# Mutating a nanobody against a plant peptidylprolyl isomerase

Target, a land plant peptidylprolyl isomerase: MGVEKQVIRPGNGPQPRPGQKVTVHCTGYGKNGDLSQKFWSTKDPGQQPFEFTIGKGSVIKGWDEGVLGMQLGEVARLRCSPDYAYGPSGFPAWGIQPNSVLDFEIEVLSAK

Starting nanobody: EVQLVESGGGLVQAGGSLRLSCVASGIDIDDAALAWYRQPPGNERDWVATILGRLTFYADSVKGRFTVSRDNAKNTLYLQMNSLEPEDTATYYCWDYIRSIWGQGTLVTVSS

The predicted pose of the binder on its target:
């Protein structure tokens, strides 16, 4: 329950602070209830890194809490329980069904 | 005290246009994951459109006719609806994925 982090590549910079604009690469998994199925990636053609304000409750809880624990340059896999992801509503645009567990592979590119 | 308040609904003839507004209070919509849903009379709520950062997504039934956008200065989400059809008749709701909050809805009636 909540968010579990598995470090893939450690970072070499500071952790983001609440209120900063954080830029990440992200690949999401869990389409149709299947953690092997990608639903979206900032690395797909025509996509770009995703920017958000961290620690402000503007993104799903798994990101807000998980990315706060990551250093600049770190790559990690975040496994998010449904209540830390899109919960009962799911996310229809990406084929995320209600109450889905999601995995996100995240690289922290900058925090300003 | 987070609230979403929709407005702009009304009666319109087929082929016409309307712009719906969803004014947010108690939150900053800048980076938020927000959506429009609609509930046709006697039916369940259907997803219409989503905005996530700079990304927009649309249900197949409204692609090319509806545009979702936001004005961060006014903390307002918009749905521009063009080429309206009688099948677009519904109560339209604004949804915040992160906070799991619905607005109270605005009725759109499209007459033939």
């Amino acid at each position: 329950m909540g968010v579990e982090k598995q470090v893939i590549r450690p970072g070499n910079g500071p952790q983001p602070r609440p209120g900063q604009k954080v830029t990440v690469h992200c690949t999401g998994y869990g389409k149709n209830g299947d953690l092997s199925q990608k639903f979206w990636s900032t690395k797909d053609p025509g996509q770009q890194p995703f920017e958000f304000t961290i620690g402000k409750g503007s993104v799903i809880k798994g990101w807000d809490e998980g990315v706060l624990g990551m250093q600049l340059g770190e790559v990690a896999r975040l496994r998010c329980s449904p209540d830390y992801a899109y919960g009962p509503s799911g996310f229809p645009a990406w084929g995320i069904q209600p109450n889905s567990v999601l995995d996100f592979e995240i690289e922290v590119l900058s925090a300003k | 005290e987070v609230q979403l308040v929709e407005s702009g609904g009304g009666l319109v003839q087929a082929g016409g246009s309307l712009r719906l507004s969803c004014v947010a209070s108690g939150i900053d919509i800048d980076d938020a994951a927000l959506a429009w849903y609609r509930q046709p009379p006697g039916n369940e709520r259907d997803w219409v459109a989503t905005i996530l950062g700079r990304l927009t997504f649309y249900a197949d039934s409204v692609k090319g006719r509806f545009t979702v956008s936001r004005d961060n200065a006014k903390n307002t989400l918009y749905l521009q609806m063009n080429s309206l059809e009688p099948e677009d008749t519904a109560t339209y709701y604004c949804w915040d994925y992160i906070r799991s909050i619905w607005g109270q809805g605005t009725l759109v009636t499209v007459s033939s």

The site on the target consisted mostly of loops. One carried K56, G57, S58, V59 and I60, while another ran from G87 to W94, following a helical stretch that included D83, A85 and Y86. Strands contributed K21, W40 and F50.

In the starting nanobody, CDR1 supplied salt bridges, from D28 to target K56 and from D30 and D31 to target K21. CDR2 and framework W47 lay against target W40, F50 and F91 through W94. CDR3 reached into the region around target V59, I60 and Y86.

Residues are numbered sequentially along each chain, without an antibody numbering scheme. All structures and outcomes here reflect a computational prediction of the interface, and none was measured in a laboratory. Every mutation was made in the nanobody, and each variant was built from and compared with the current lead, the best design up to that point.

## Y97Q

Y97Q, in CDR3, came out far behind in the prediction. The tyrosine had packed against target Y86, F91 and P92, and with glutamine the nanobody could no longer be placed reliably. A flexible amide probably made a poor substitute for a broad ring on this aromatic surface. The starting design remained the current lead.

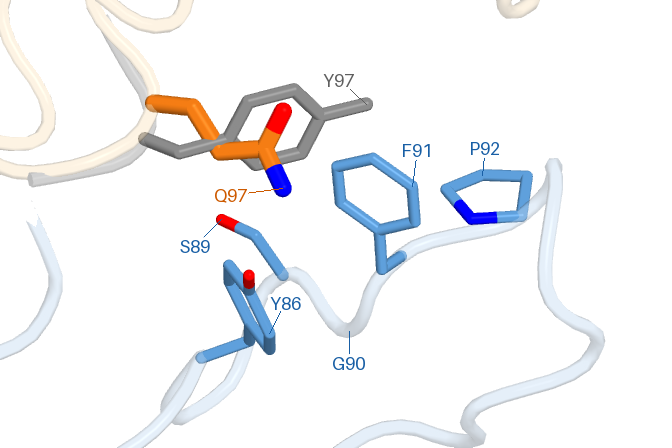
Y97Q near target Y86, F91 and P92, with the old side chain in gray, the new one in orange and target residues in blue. These views use one predicted model apiece and draw its polar contacts as dashes; the text follows the consensus of the predictions, so the two can differ.

## D30G/R99K

Pairing D30G in CDR1 with R99K in CDR3 left predicted binding about the same. D30 had formed a salt bridge with target K21, and R99 a hydrogen bond to the backbone of target G57. Neither replacement kept a stable contact, which suggested that these polar links contributed little, perhaps because water competed for them. The pair was not kept.

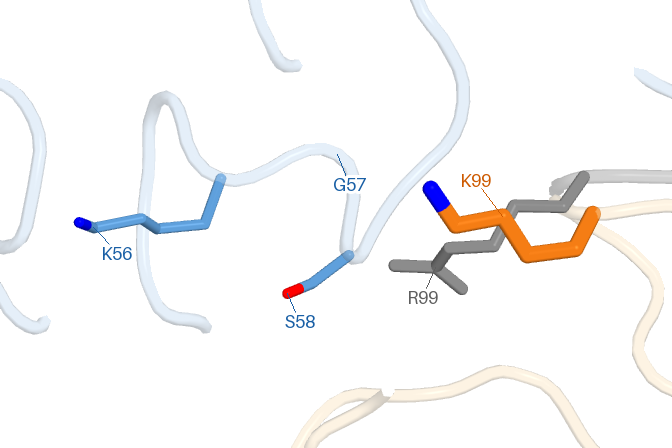
R99K beside target K56, G57 and S58.

## G53Y

With G53Y in CDR2, the modelled interface held roughly level. Glycine had only grazed target F50, whereas tyrosine packed against target F50, F52 and V59 and hydrogen-bonded to S58. However, nanobody L52 lost its packing on F50, and D30 and D31 lost their salt bridges to target K21. Gains and losses may have cancelled, and the current lead stood.

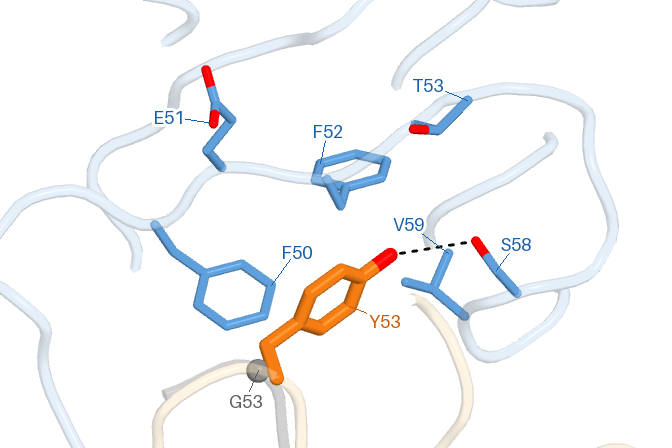
G53Y with target F50, F52, S58 and V59.

## D28I

The CDR1 mutation D28I made little difference to the prediction. Aspartate had packed against target K56 and paired with its charge, while isoleucine merely brushed target S58. The bridge from nanobody D30 to target K21 also disappeared. These salt bridges again looked dispensable, but with no gain the mutation was set aside.

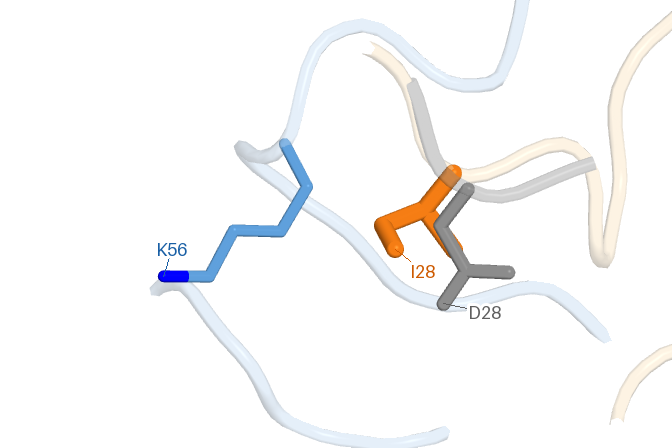
D28I next to target K56.

## Y97F

Y97F was predicted to impair binding severely and was rejected. Phenylalanine retained the ring that had rested on target Y86, F91 and P92, yet no dependable pose emerged. The only chemical difference was the hydroxyl, so that group appeared to matter. The tyrosine's contacts included no hydrogen bond that would explain why.

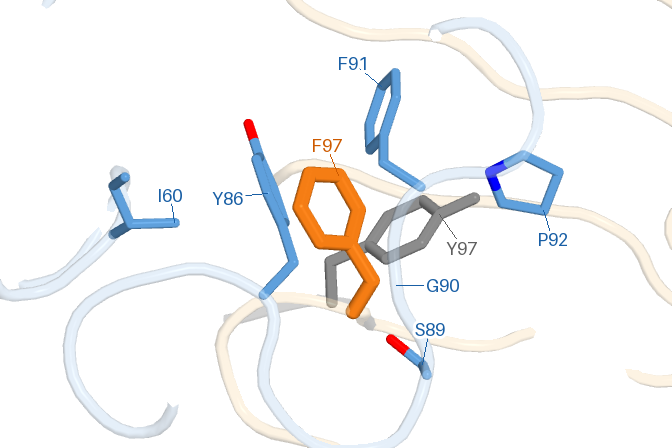
Y97F laid onto the earlier design's pose, with target I60, Y86, F91 and P92.

## W95R

The modelled interface deteriorated sharply with W95R in CDR3. Tryptophan had packed against target S89, and arginine formed a hydrogen bond to that residue instead. Meanwhile nanobody Y97 lost its packing on target Y86. The bulky indole may have helped position Y97 in a way that a flexible, charged chain could not. W95 stayed.

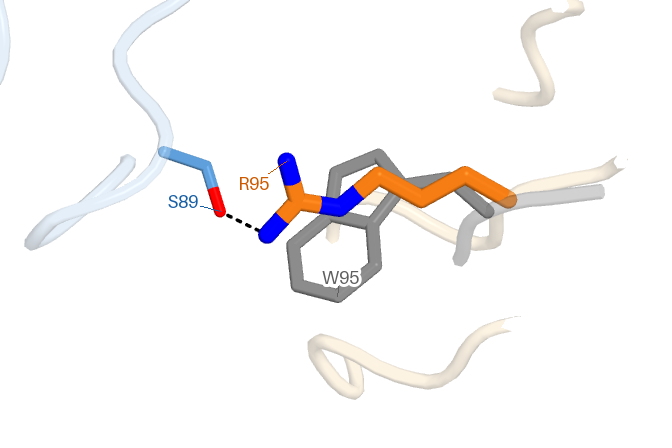
W95R beside target S89.

## Y97W

Predicted binding was much weaker with Y97W. The tyrosine's packing on target Y86, F91 and P92 gave way to an uncertain pose. Tryptophan is aromatic and can donate a hydrogen bond, but it is wider and holds its donor elsewhere. The position seemed to need tyrosine's particular geometry, and the current lead was unchanged.

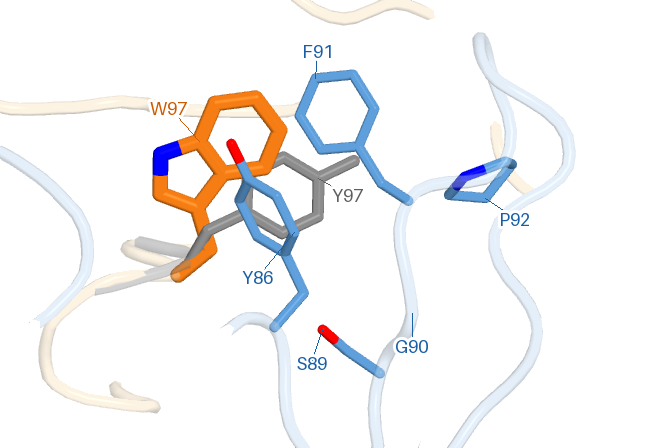
Y97W laid onto the earlier design's pose, near target Y86, F91 and P92.

## L52I/R54G

The CDR2 pair L52I/R54G came out well behind in the prediction and was dropped. Leucine had packed against target F50 and W94, whereas isoleucine met F91 and W94. R54 had lightly touched target Q48 and E51, and glycine made no lasting contact. Branching closer to the backbone may have spoiled the fit at 52, or glycine may have loosened the loop, but the two effects could not be separated.

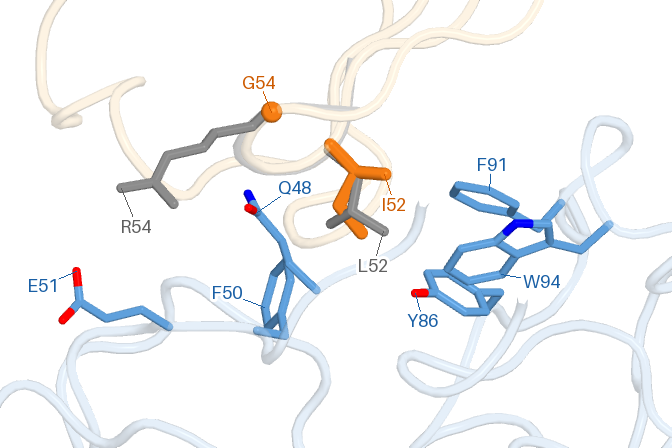
L52I/R54G with target Q48, F50, E51, F91 and W94.

## A33I

A33I, in CDR1, was predicted to improve binding. Alanine had just reached target S58, while isoleucine packed against target F91. Nanobody Y97 gained packing on target S89, and I98 on target G57, although D30 and D31 lost their salt bridges to target K21. The larger nonpolar side chain plausibly filled space beside F91 and helped seat CDR3, outweighing the lost charge pairs. This variant became the current lead.

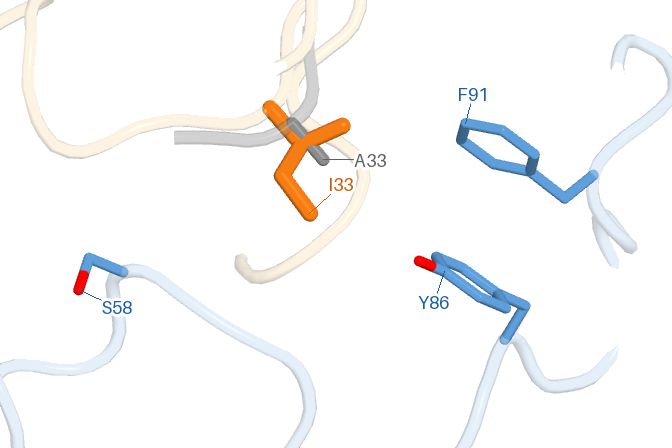
A33I among target S58, Y86 and F91.

## Y97T

On the A33I background, Y97T made predicted binding far weaker. Tyrosine had been packing against target Y86, S89 and F91, and threonine left the complex without a trustworthy pose. A hydroxyl on a short side chain was apparently no replacement for one on a ring. The mutation was discarded.

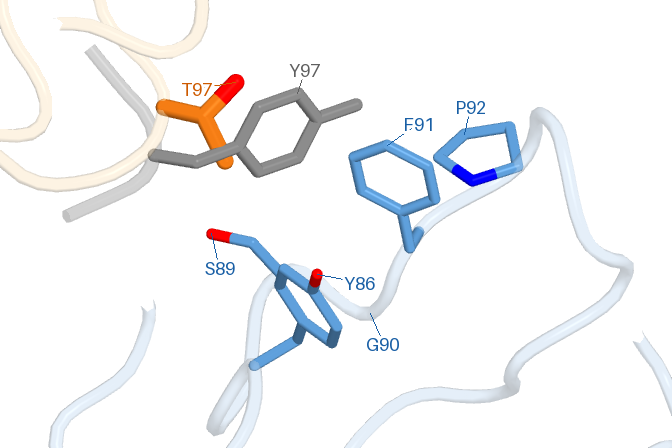
Y97T near target Y86, S89 and F91.

## T50Y/F57V

With T50Y/F57V in CDR2, the modelled interface deteriorated greatly. T50 had packed against target F91, and F57 against target A93 and W94, but the variant had no reliable placement. Tyrosine might have crowded F91, and valine might have been too small to cover W94. Neither mutation was tested alone, and neither was kept.

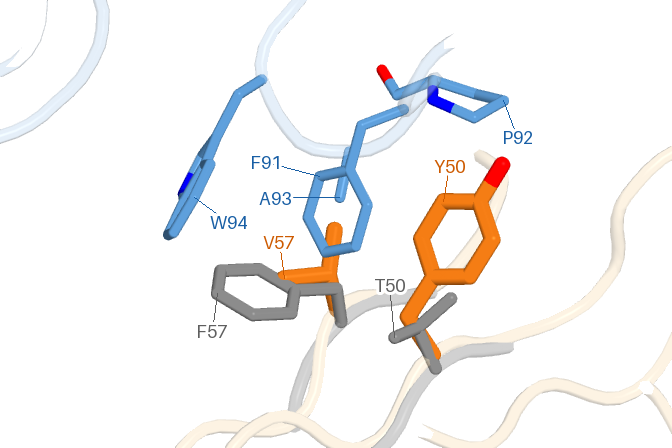
T50Y/F57V laid onto the earlier design's pose, with target F91, P92, A93 and W94.

## D31N

D31N, in CDR1, fell far behind the current lead in the prediction. Aspartate had been making only glancing contact with target T53, G57 and S58. Asparagine packed against S58, while nanobody I98 lost its packing on target G57. These small shifts did not readily explain so large a decline, though the two residues' similar size pointed toward a role for the carboxylate. D31 was retained.

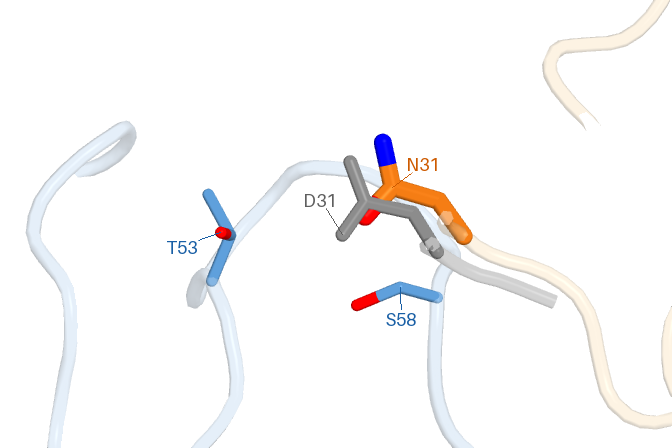
D31N beside target T53 and S58.

## D31H

D31H was predicted to impair binding heavily as well. Histidine replaced the aspartate's light contacts with packing on target S58. Nanobody I98 also moved onto S58, giving up target G57 and I60. Both replacements at 31 thus removed a negative charge and disturbed I98, hinting that aspartate helped arrange the neighbouring loops. The A33I design remained the current lead.

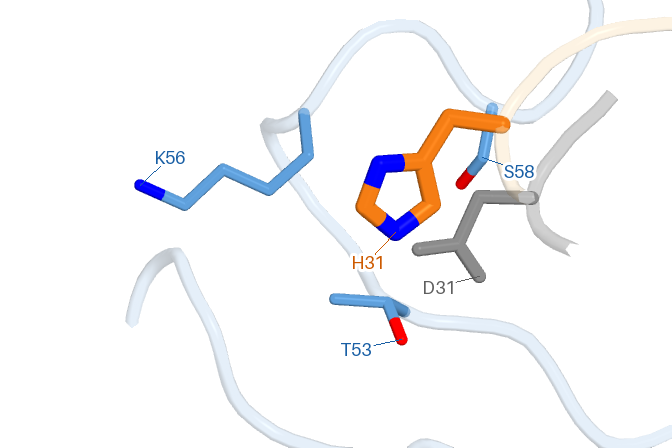
D31H with target T53, K56 and S58.

## Y97I

Y97I left predicted binding much weaker and was not adopted. In place of the tyrosine's packing on target Y86, S89 and F91, there was no well-defined pose. Together with glutamine, phenylalanine, tryptophan and threonine, isoleucine suggested that polarity, aromaticity or hydrophobic bulk alone could not do tyrosine's job.

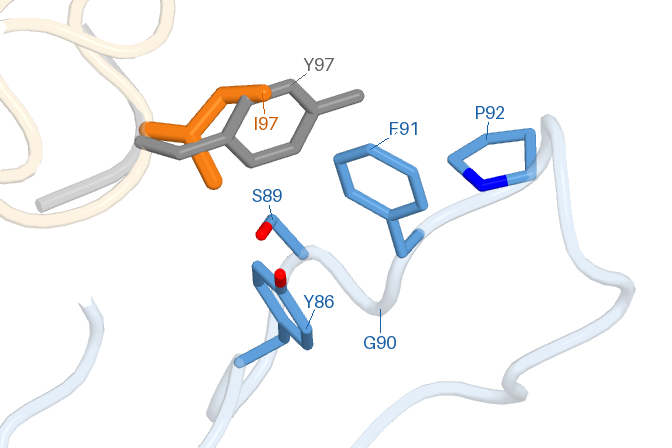
Y97I laid onto the earlier design's pose, near target Y86, S89 and F91.

## S100R

The modelled interface improved with S100R in CDR3. Serine had made no consistent contact, whereas arginine hydrogen-bonded to the backbone of target D83 and A85. Its long side chain ends in several hydrogen-bond donors, which probably suited backbone carbonyls that serine could not reach in this helical stretch. A33I/S100R became the current lead.

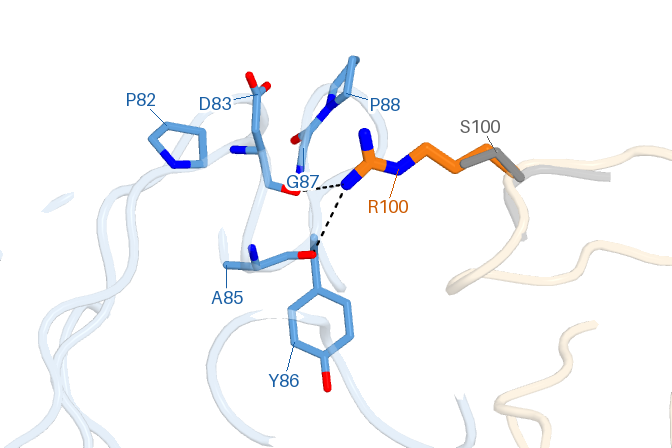
S100R with target D83, A85 and Y86.

## A32P/L55M

Combining A32P in CDR1 with L55M in CDR2 came out ahead in the prediction. Proline gave up the alanine's faint contact with target S58, and nearby nanobody I29 gained packing on target K56. Leucine had packed against target W40, while methionine extended to F50 and W94 as well. Its longer, flexible chain may have fitted among these rings, and proline may have stiffened CDR1. Both mutations were carried forward, although their separate contributions remained unknown.

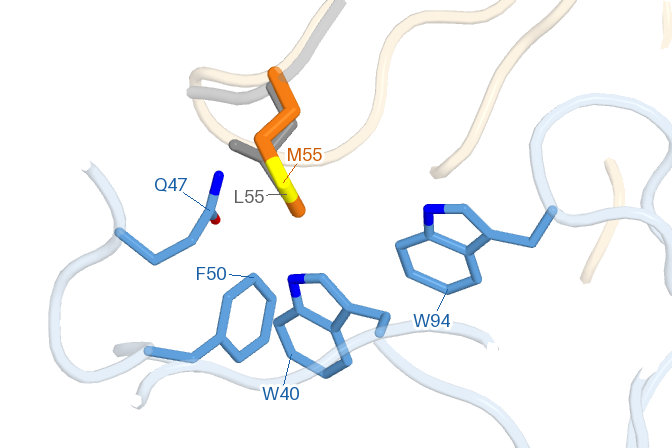
L55M among target W40, Q47, F50 and W94.

## The final design

The best design overall carried A32P/A33I/L55M/S100R. It came out far ahead of the starting nanobody in the prediction, with a confidently modelled interface.

Final nanobody: EVQLVESGGGLVQAGGSLRLSCVASGIDIDDPILAWYRQPPGNERDWVATILGRMTFYADSVKGRFTVSRDNAKNTLYLQMNSLEPEDTATYYCWDYIRRIWGQGTLVTVSS

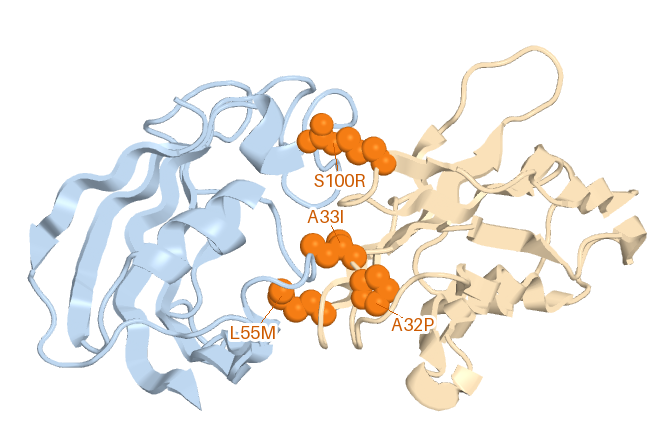
The whole final complex, with the target in pale blue, the nanobody in pale orange and side chains that differ from the start as orange spheres.

## What this target asks of a binder

The predictions favored close nonpolar packing on the target's aromatic residues. Nanobody Y97, against target Y86 and F91, accepted none of the replacements tried. Tryptophan was preferred to arginine at nanobody 95, beside target S89, and I98 covered target G57, V59 and I60. Isoleucine was favored over alanine at nanobody 33, although its direct packing on F91 was no longer evident in the final model.

Across the rest of the aromatic surface, nanobody T50 met target F91, L52 and M55 shared target F50 and W94, and M55 also reached W40. Nanobody W47 and F57 covered target P92 through W94. The predictions supported a small residue at 50 and flexible or aromatic nonpolar side chains around it, though the evidence at 50, 52, 55 and 57 came only from paired mutations.

Among polar groups, the predictions favored a long hydrogen-bond donor at nanobody 100, reaching the backbone of target D83 and A85, and aspartate at 31 despite its sparse contacts. Salt bridges to target K21 and K56 appeared expendable. The changes to avoid, on this computed evidence, were replacing Y97, putting arginine at 95, giving up D31 for asparagine or histidine, and making the L52I/R54G or T50Y/F57V pairs.